# Reading a nanobody's interface with an N-acetyltransferase

The target is an N-acetyltransferase from Actinomycetes, possibly a single domain of the full protein. Its site is a patch of strands and loops where hydrophobic side chains lie among charged ones.

Target sequence: MEPSSRASGVRLLHDDDRDRYVALDGDEVVGVLYYGDEPSEEPTVRDLRSTVVAPERNGEGIGSTLVRFALDDVRRRGLMARPTCWFVRGWIQRHRVYADLLAEPSRERTQADPDDERNETL

Starting nanobody: QVQLVESGGGLVQAGGSLRLSCAASGSTSSIDLMGWYRQAPGKQRDFLAVILSNGNADYADSVKGRFTISRDNAKNTAYLQMNSLKVEDTAVYYCAAIFFDGGSFSYWGQGTQVTVSS

In silico complex, binder last:
């Protein structure tokens, strides 16, 4: 069963002033996906950092609906995505039509100065 | 505590317009969302429109294109402009202030009656 069918009736809003996507059911905020933009990247990378769903609503597809909404917004805006959130990363692995939005992960890192990698220990 | 007072309801002919206001008072800092809802006798309360503090809004399909939500953050007031009113829009209209801070909380007004006559 598609997770989005369980979330029908949920409204999705982009709260761009607070770097989050919000899921509203009636008068209740039932989920939020938090992000941060990395403007030094080109194109700008939206780092999808945390997905929070009301615990009593787990399993209704709200998280899946938020991730889809966020990735569709990333595509529409010409951005790339980084799935720091574990839920987002797993979701994209199951929905590979969105894999084209992922920022190139490690080509620059494999050519990075070895001293930079030593500074990542903290 | 947040208190909400709706105003602007009344009797209007079909095809007419009304503008509802919802003034929030009390501990109103950082109201995340303000929304409009309605309830006809014997029915569940229906969602109509919601607006973020940044002005982004969403609408129920049944009112999209006829109703417009707006807000004035300095006055902690939301508005609902209702155009092309129909008899089926007859209901008590409620405003809600919705907060999200680790959990979702909402406060409701007592409602204002809108009656659309044919």
């Amino acid at each position: 069963m598609e997770p989005s069918s369980r979330a029908s009736g949920v409204r999705l809003l982009h709260d761009d002033d607070r770097d989050r996507y919000v899921a509203l059911d009636g008068d209740e905020v039932v989920g939020v996906l938090y992000y941060g933009d990395e403007p030094s990247e080109e194109p700008t990378v939206r780092d999808l950092r945390s997905t929070v769903v009301a615990p009593e609503r787990n399993g209704e597809g709200i998280g899946s609906t938020l991730v889809r909404f966020a990735l569709d917004d990333v595509r529409r805006r010409g951005l790339m995505a980084r799935p720091t959130c574990w839920f987002v990363r797993g979701w994209i692995q199951r929905h590979r039509v969105y894999a084209d939005l992922l920022a190139e992960p490690s080509r620059e890192r494999t050519q990075a100065d070895p001293d930079d990698e030593r500074n990542e220990t903290l | 505590q947040v208190q909400l007072v709706e105003s602007g309801g009344g009797l209007v002919q079909a095809g007419g317009s009304l503008r509802l206001s919802c003034a929030a008072s009390g501990s109103t800092s950082s109201i995340d969302l303000m929304g409009w809802y309605r309830q006809a006798p014997g029915k569940q309360r229906d969602f109509l429109a919601v607006i973020l503090s940044n002005g982004n809004a969403d609408y129920a399909d049944s009112v999209k294109g006829r109703f417009t939500i707006s807000r004035d953050n300095a006055k902690n007031t939301a508005y609902l402009q209702m155009n092309s009113l129909k008899v089926e829009d007859t209901a008590v209209y409620y405003c809600a202030a919705i907060f999200f801070d680790g959990g979702s909380f909402s406060y409701w007004g007592q409602g204002t009656q809108v009656t659309v006559s044919s």

Numbering runs sequentially along each chain, with no antibody scheme. Every structure and binding change here comes from a computational model, not from measurement. Each variant is built on, and compared with, the best design so far: the incumbent.

## CDR1 and CDR2 against the Leu13–Arg20 stretch

The nanobody's Leu52, in CDR2, rests against target Leu13 and Asp15. Does L52I reduce affinity for the target?

Prediction: Yes, sharply. The model finds no convincing way to dock this variant. Isoleucine is as large as leucine but shaped differently, so the fit here may be tight.

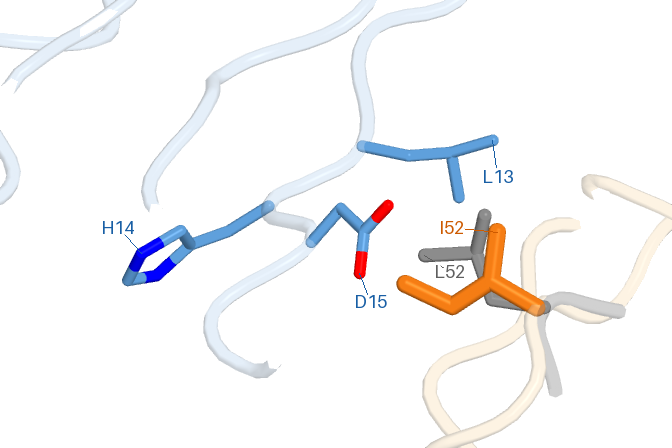
L52I beside target Leu13, His14 and Asp15, with the old side chain gray, the new one orange and the target's residues blue. Here and below, any dashes link polar atoms that lie close in one sampled model; the discussion ignores those that don't recur across predictions.

In CDR1, Leu33 only grazes target Leu13, Leu24 and Val29. Does L33F impair binding?

Prediction: No, it improves binding, and this variant becomes the incumbent. Phe33 packs against target Val22 and Val29, probably because the ring reaches hydrophobic surface that leucine misses. Nearby, the binder's Ser30 and Asp32 gain contacts with target Arg18, and Ser53 hydrogen-bonds to target Asp17.

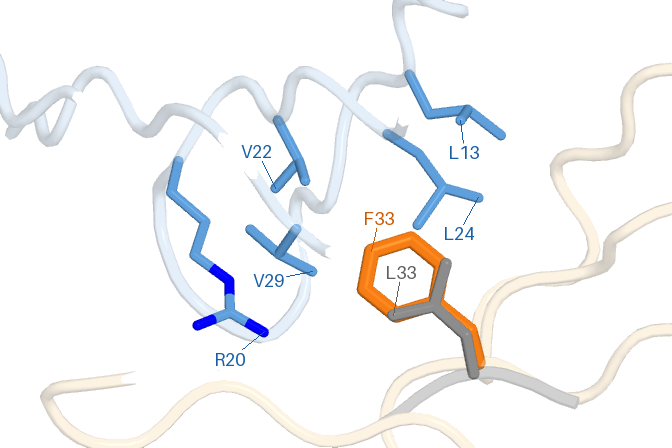
L33F with target Leu13, Arg20, Val22, Leu24 and Val29.

Next door, Asp32 forms salt bridges with target Arg18 and Arg20, though it also sits near the like-charged Asp15. Would D32N make the binder better?

Prediction: Probably not; it looks far worse. Neutral Asn32 hardly reaches those residues, and the binder's Ser30 and Ser53 lose their hydrogen bonds to Arg18. Attraction to the arginines seems to outweigh any repulsion from Asp15.

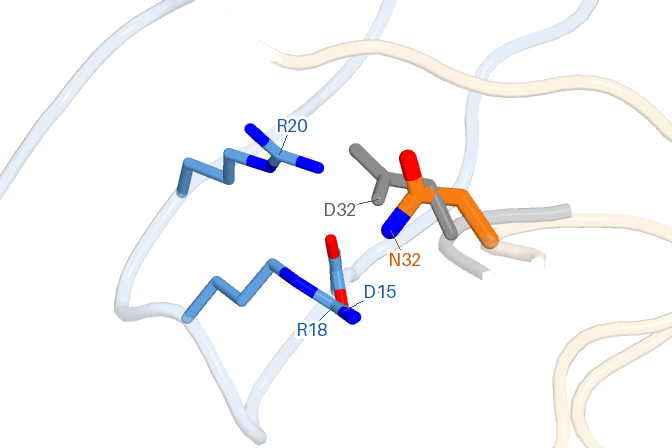
D32N with target Asp15, Arg18 and Arg20.

## The Asp27 loop and the hydrophobic patch

Ser106, in CDR3, hydrogen-bonds to target Asp27. Does S106A lower affinity?

Prediction: Yes, greatly, and no reliable complex emerges. Alanine lacks only the hydroxyl, which suggests that this bond to the carboxylate matters.

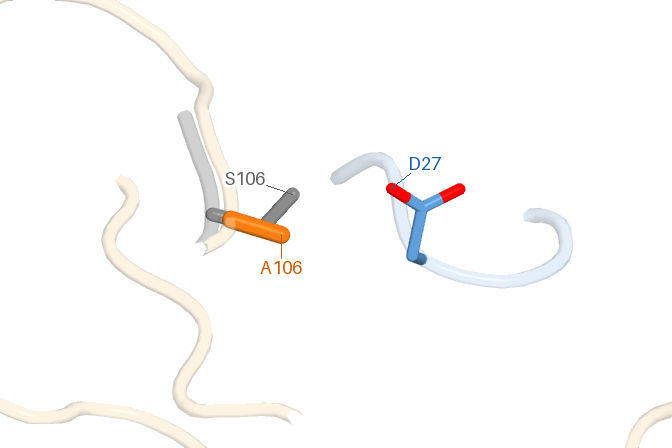
S106A laid onto the earlier design's pose, beside target Asp27.

The binder's Phe33 lies on target Val22 and Val29, and its Leu52 on Leu13 and Asp15. Do F33V and L52R together impair binding?

Prediction: Yes, severely, with no dependable binding mode. Valine may fall short of the hydrophobic patch, and arginine may crowd Leu13, but this pair cannot separate the effects.

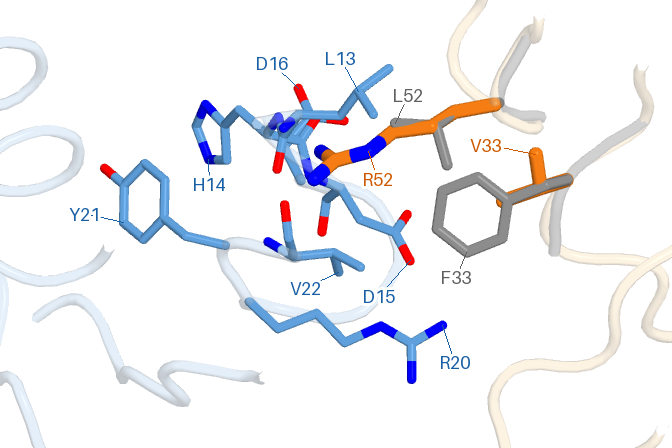
F33V and L52R on the earlier design's pose, with target residues including Leu13, Asp15 and Val22.

Would L52R alone, changing the same contact with target Leu13 and Asp15, make the binder better?

Prediction: Probably not; it looks much worse and again fails to dock convincingly. Arginine could in principle pair with Asp15, but a long, charged side chain apparently fits poorly beside Leu13. This mutation is enough to explain the previous result, leaving F33V's effect unknown.

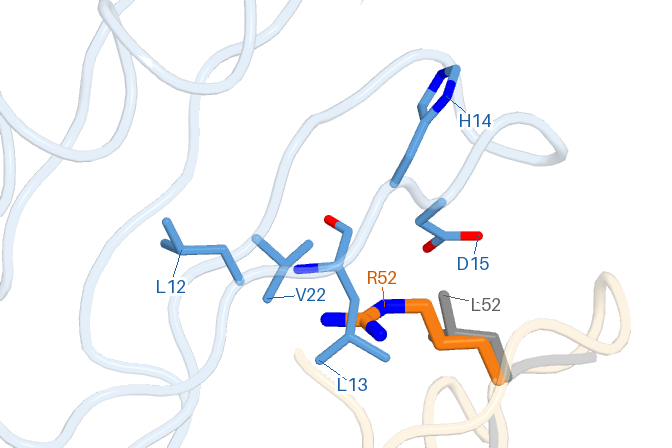
L52R on the earlier design's pose, with target Leu13, His14 and Asp15.

In CDR3, Ile98 packs against target Leu24 and Asp27, while Ser106 hydrogen-bonds to that same aspartate. Does combining I98Y with S106A reduce affinity?

Prediction: Yes, by a wide margin, and the binder's placement becomes uncertain. S106A does this unaided, so we learn little about tyrosine at 98.

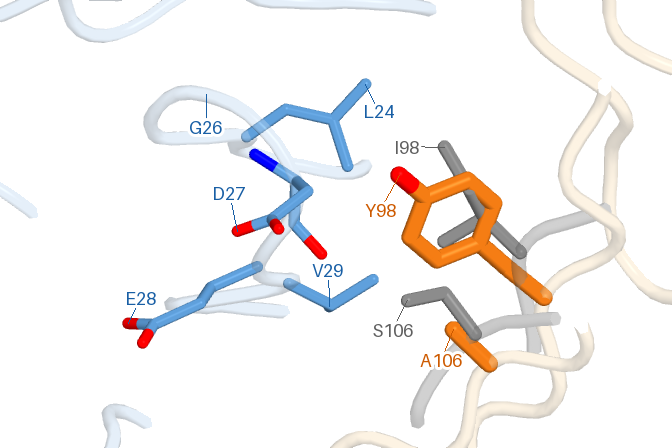
I98Y and S106A with target Leu24, Asp27 and Val29.

Asn56, in CDR2, hydrogen-bonds to the backbone of target His14, and Ile98 sits against Leu24 and Asp27. Do N56Y and I98W impair binding?

Prediction: Yes, badly; no trustworthy pose remains. Tyrosine removes the amide that bonds to the backbone, and tryptophan may be too bulky beside the Asp27 loop. Either or both could be responsible.

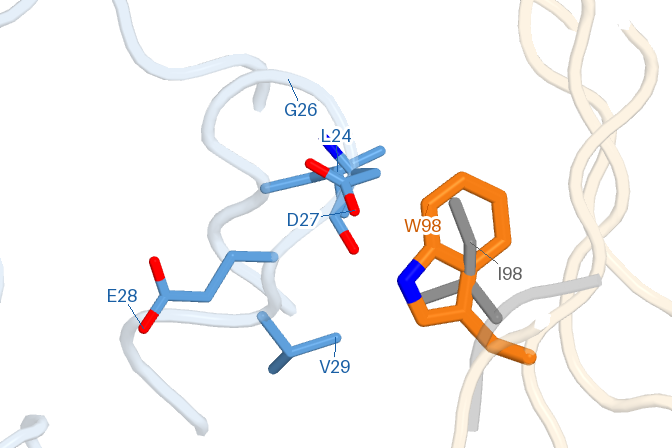
I98W on the earlier design's pose, with target Leu24, Gly26 and Asp27.

## Around Val29 and Leu24

The binder's Ser104 nestles against target Glu28 and Val29 and hydrogen-bonds to the Val29 backbone. Would S104K make the binder better?

Prediction: Probably not; it looks far worse, with no credible docking. Glu28 offers an opposite charge, but lysine is probably too long to replace a serine's close approach to the backbone.

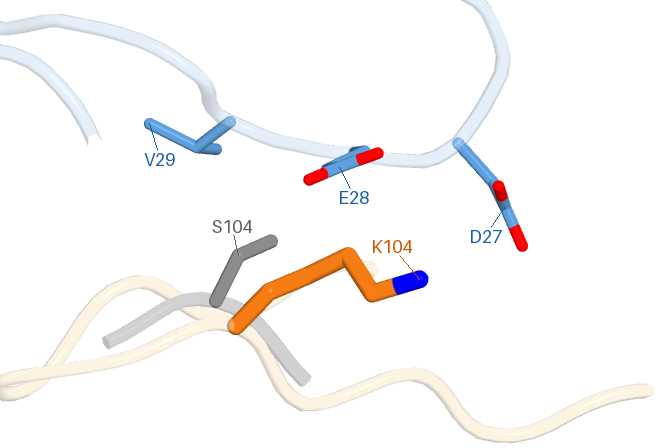
S104K with target Asp27, Glu28 and Val29.

Phe100, also in CDR3, covers target Val29 and Val32. Does F100L weaken affinity?

Prediction: Yes, markedly, and the model cannot settle on a complex. Leucine is still hydrophobic, so the likely loss is the ring's broad, flat surface across the valines.

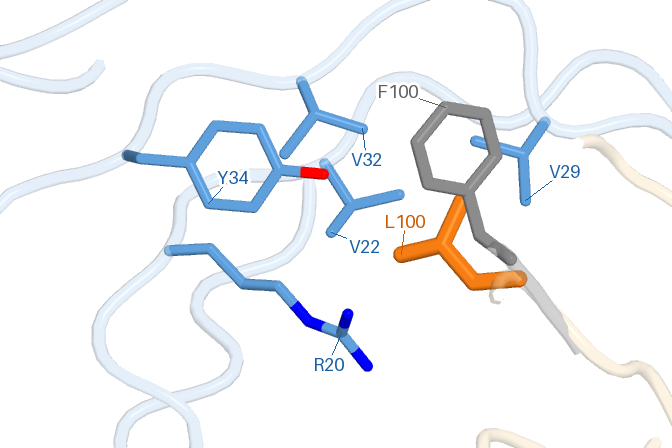
F100L with target Val29, Val32 and Tyr34.

Back in CDR2, Val50 touches target Leu13 and Leu24. Does V50I impair binding?

Prediction: No; binding stays about the same, and the incumbent is kept. Ile50 meets the same leucines. The binder's Phe33 gains contact with Leu13 while Ile98 loses contact with Leu24, so the extra carbon may simply redistribute the packing.

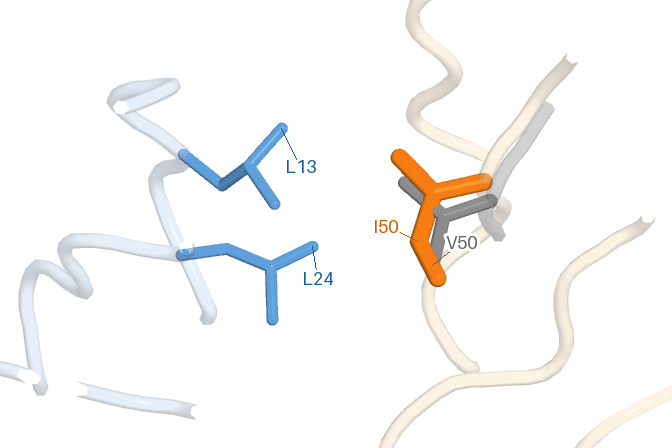
V50I with target Leu13 and Leu24.

Asn54, in CDR2, hydrogen-bonds to target Asp16 and the His14 backbone, while Phe100 lies over Val29 and Val32. Would N54S with F100Y make the binder better?

Prediction: Probably, yes, and both mutations pass into the new incumbent. Tyr100 keeps the ring on the valines, but Ser54 gives up those hydrogen bonds and only brushes target Asp17. Ile98 also slips off target Leu24. The contacts do not explain the gain, and neither mutation can be credited alone.

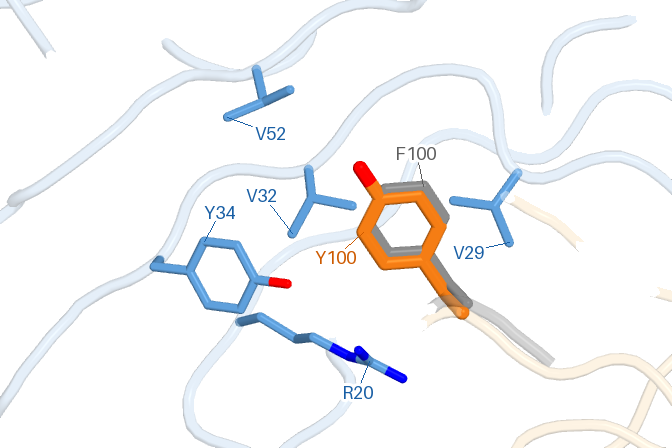
F100Y with target Arg20, Val29, Val32, Tyr34 and Val52.

## The charged rim and the hydrophobic centre

The binder's Asp32 pairs with target Arg18 and Arg20, and Asp58, in CDR2, pairs with Arg11. Do D32K and D58Q reduce affinity?

Prediction: Yes, steeply, leaving no well-defined complex. Lysine would put positive charge next to arginines, and glutamine cannot form a salt bridge. The first fits the D32N result, but Asp58's share is unresolved.

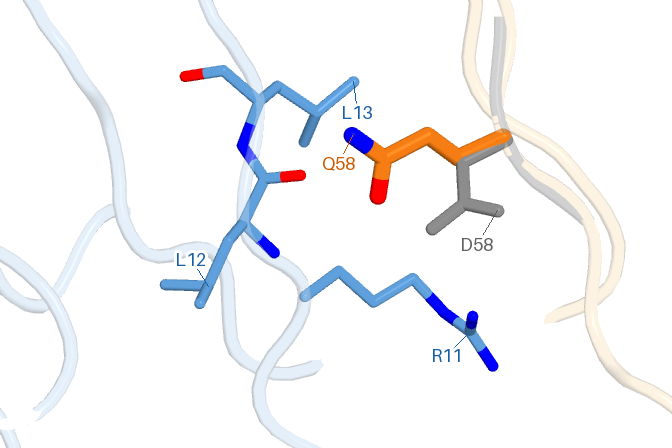
D58Q on the earlier design's pose, with target Arg11, Leu12 and Leu13.

With Asp32 bridging to target Arg18 and Arg20, and Tyr100 resting on Val29 and Val32, do D32K and Y100L impair binding?

Prediction: Yes, heavily, and docking is again unreliable. Losing the negative charge and losing the ring each hurt in earlier variants, so both plausibly contribute.

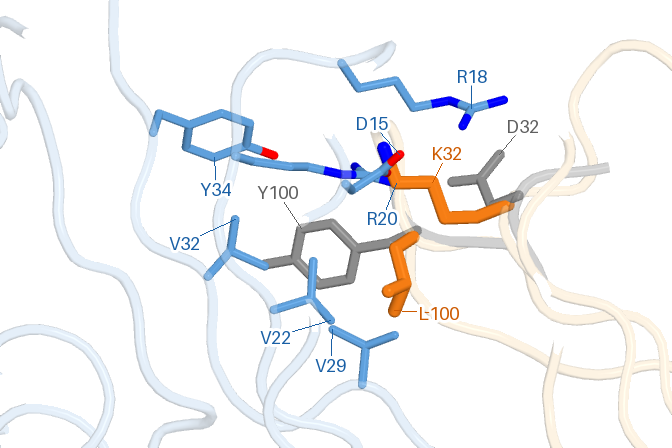
D32K and Y100L on the earlier design's pose, with target Arg18, Arg20, Val29 and Val32.

The binder's Phe33 contacts target Val22 and Val29, and Ser106 lies against Asp27 and hydrogen-bonds to it. Would F33Y plus S106L make the binder better?

Prediction: Probably not; it looks much worse, with no persuasive pose. Like alanine, leucine at 106 has no hydroxyl for Asp27, which may be reason enough. Whether position 33 accepts tyrosine stays open.

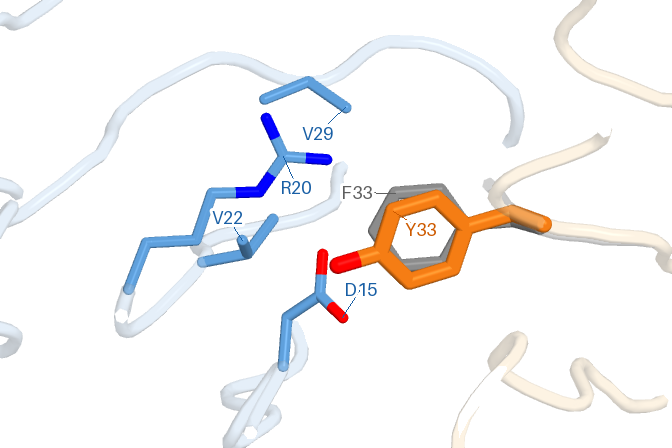
F33Y on the earlier design's pose, with target Asp15, Arg20, Val22 and Val29.

Again, Phe33 sits on target Val22 and Val29, and Leu52 on Leu13 and Asp15. Do F33L and L52V reduce affinity?

Prediction: No, they raise it, giving a new incumbent. The restored Leu33 only skims target Leu13, Leu24 and Val29, while Val52 keeps its predecessor's contacts and Ser54 gains a hydrogen bond to target Asp16. The smaller valine may let CDR2 settle closer, something isoleucine and arginine would not allow. Still, the mutations arrive together, and the contacts leave unclear why the ring at 33 is now dispensable.

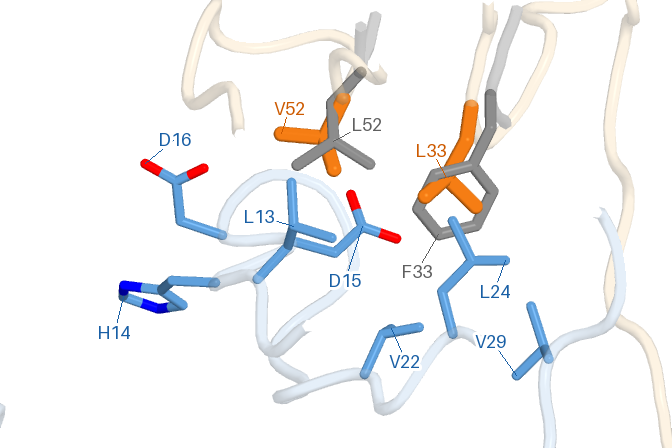
F33L and L52V with target Leu13, Asp15, Val22, Leu24 and Val29.

The binder's Asn56 bonds to the backbone of target His14, and Tyr100 covers Val29 and Val32. Do N56L and Y100L impair binding?

Prediction: Yes, strongly, and the model loses a clear binding mode. Leucine's side chain cannot make the hydrogen bond, but leucine at 100 has already proved costly alone, so the effect at 56 is uncertain.

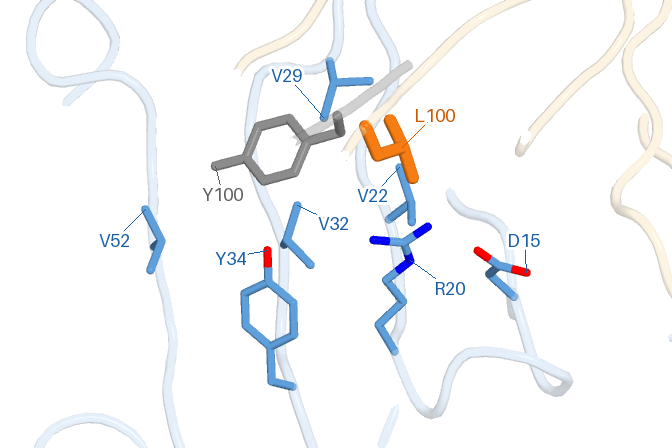
Y100L with target Val22, Val29, Val32 and Tyr34.

## What this target wants

The best design overall carries L52V, N54S and F100Y, with position 33 back at leucine. Its interface is modelled with confidence, and it is predicted to bind far better than the starting nanobody.

Final sequence: QVQLVESGGGLVQAGGSLRLSCAASGSTSSIDLMGWYRQAPGKQRDFLAVIVSSGNADYADSVKGRFTISRDNAKNTAYLQMNSLKVEDTAVYYCAAIFYDGGSFSYWGQGTQVTVSS

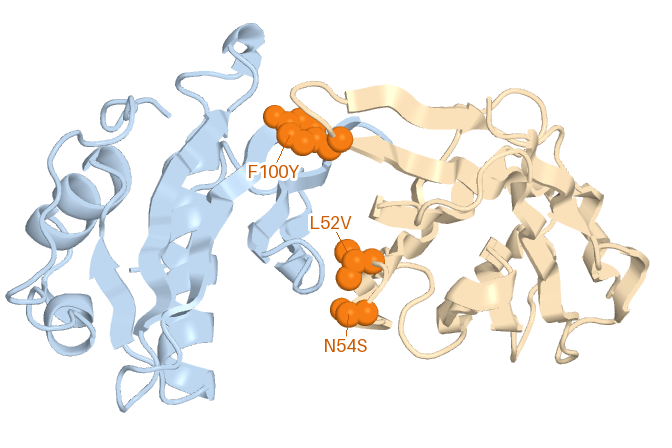
The final complex, with the target pale blue, the binder pale orange and the side chains that differ from the start as orange spheres.

The predictions favor a negative charge at binder position 32 for target Arg18 and Arg20, an aromatic ring at 100 over Val29 and Val32, and serines at 104 and 106 for the Val29 backbone and Asp27. Facing Leu13, they favor compact hydrophobic residues: valine or isoleucine at 50, and leucine or valine at 52. Position 33 takes leucine or phenylalanine, depending on the surrounding design.

Asn56 at the His14 backbone, Asp58 at Arg11 and Ile98 at Asp27 are sensible to keep, though none is changed alone. Ser54 bonds to target Asp16, while framework Tyr37, Phe47 and Trp108 add untested contacts at the Asp27 loop and Arg11.

The predictions argue against removing the charge at 32, the ring at 100 or the hydroxyl at 106, and against lysine at 104 or isoleucine or arginine at 52. A nearby opposite charge on the target is not reason enough to introduce a long side chain where the fit is already close.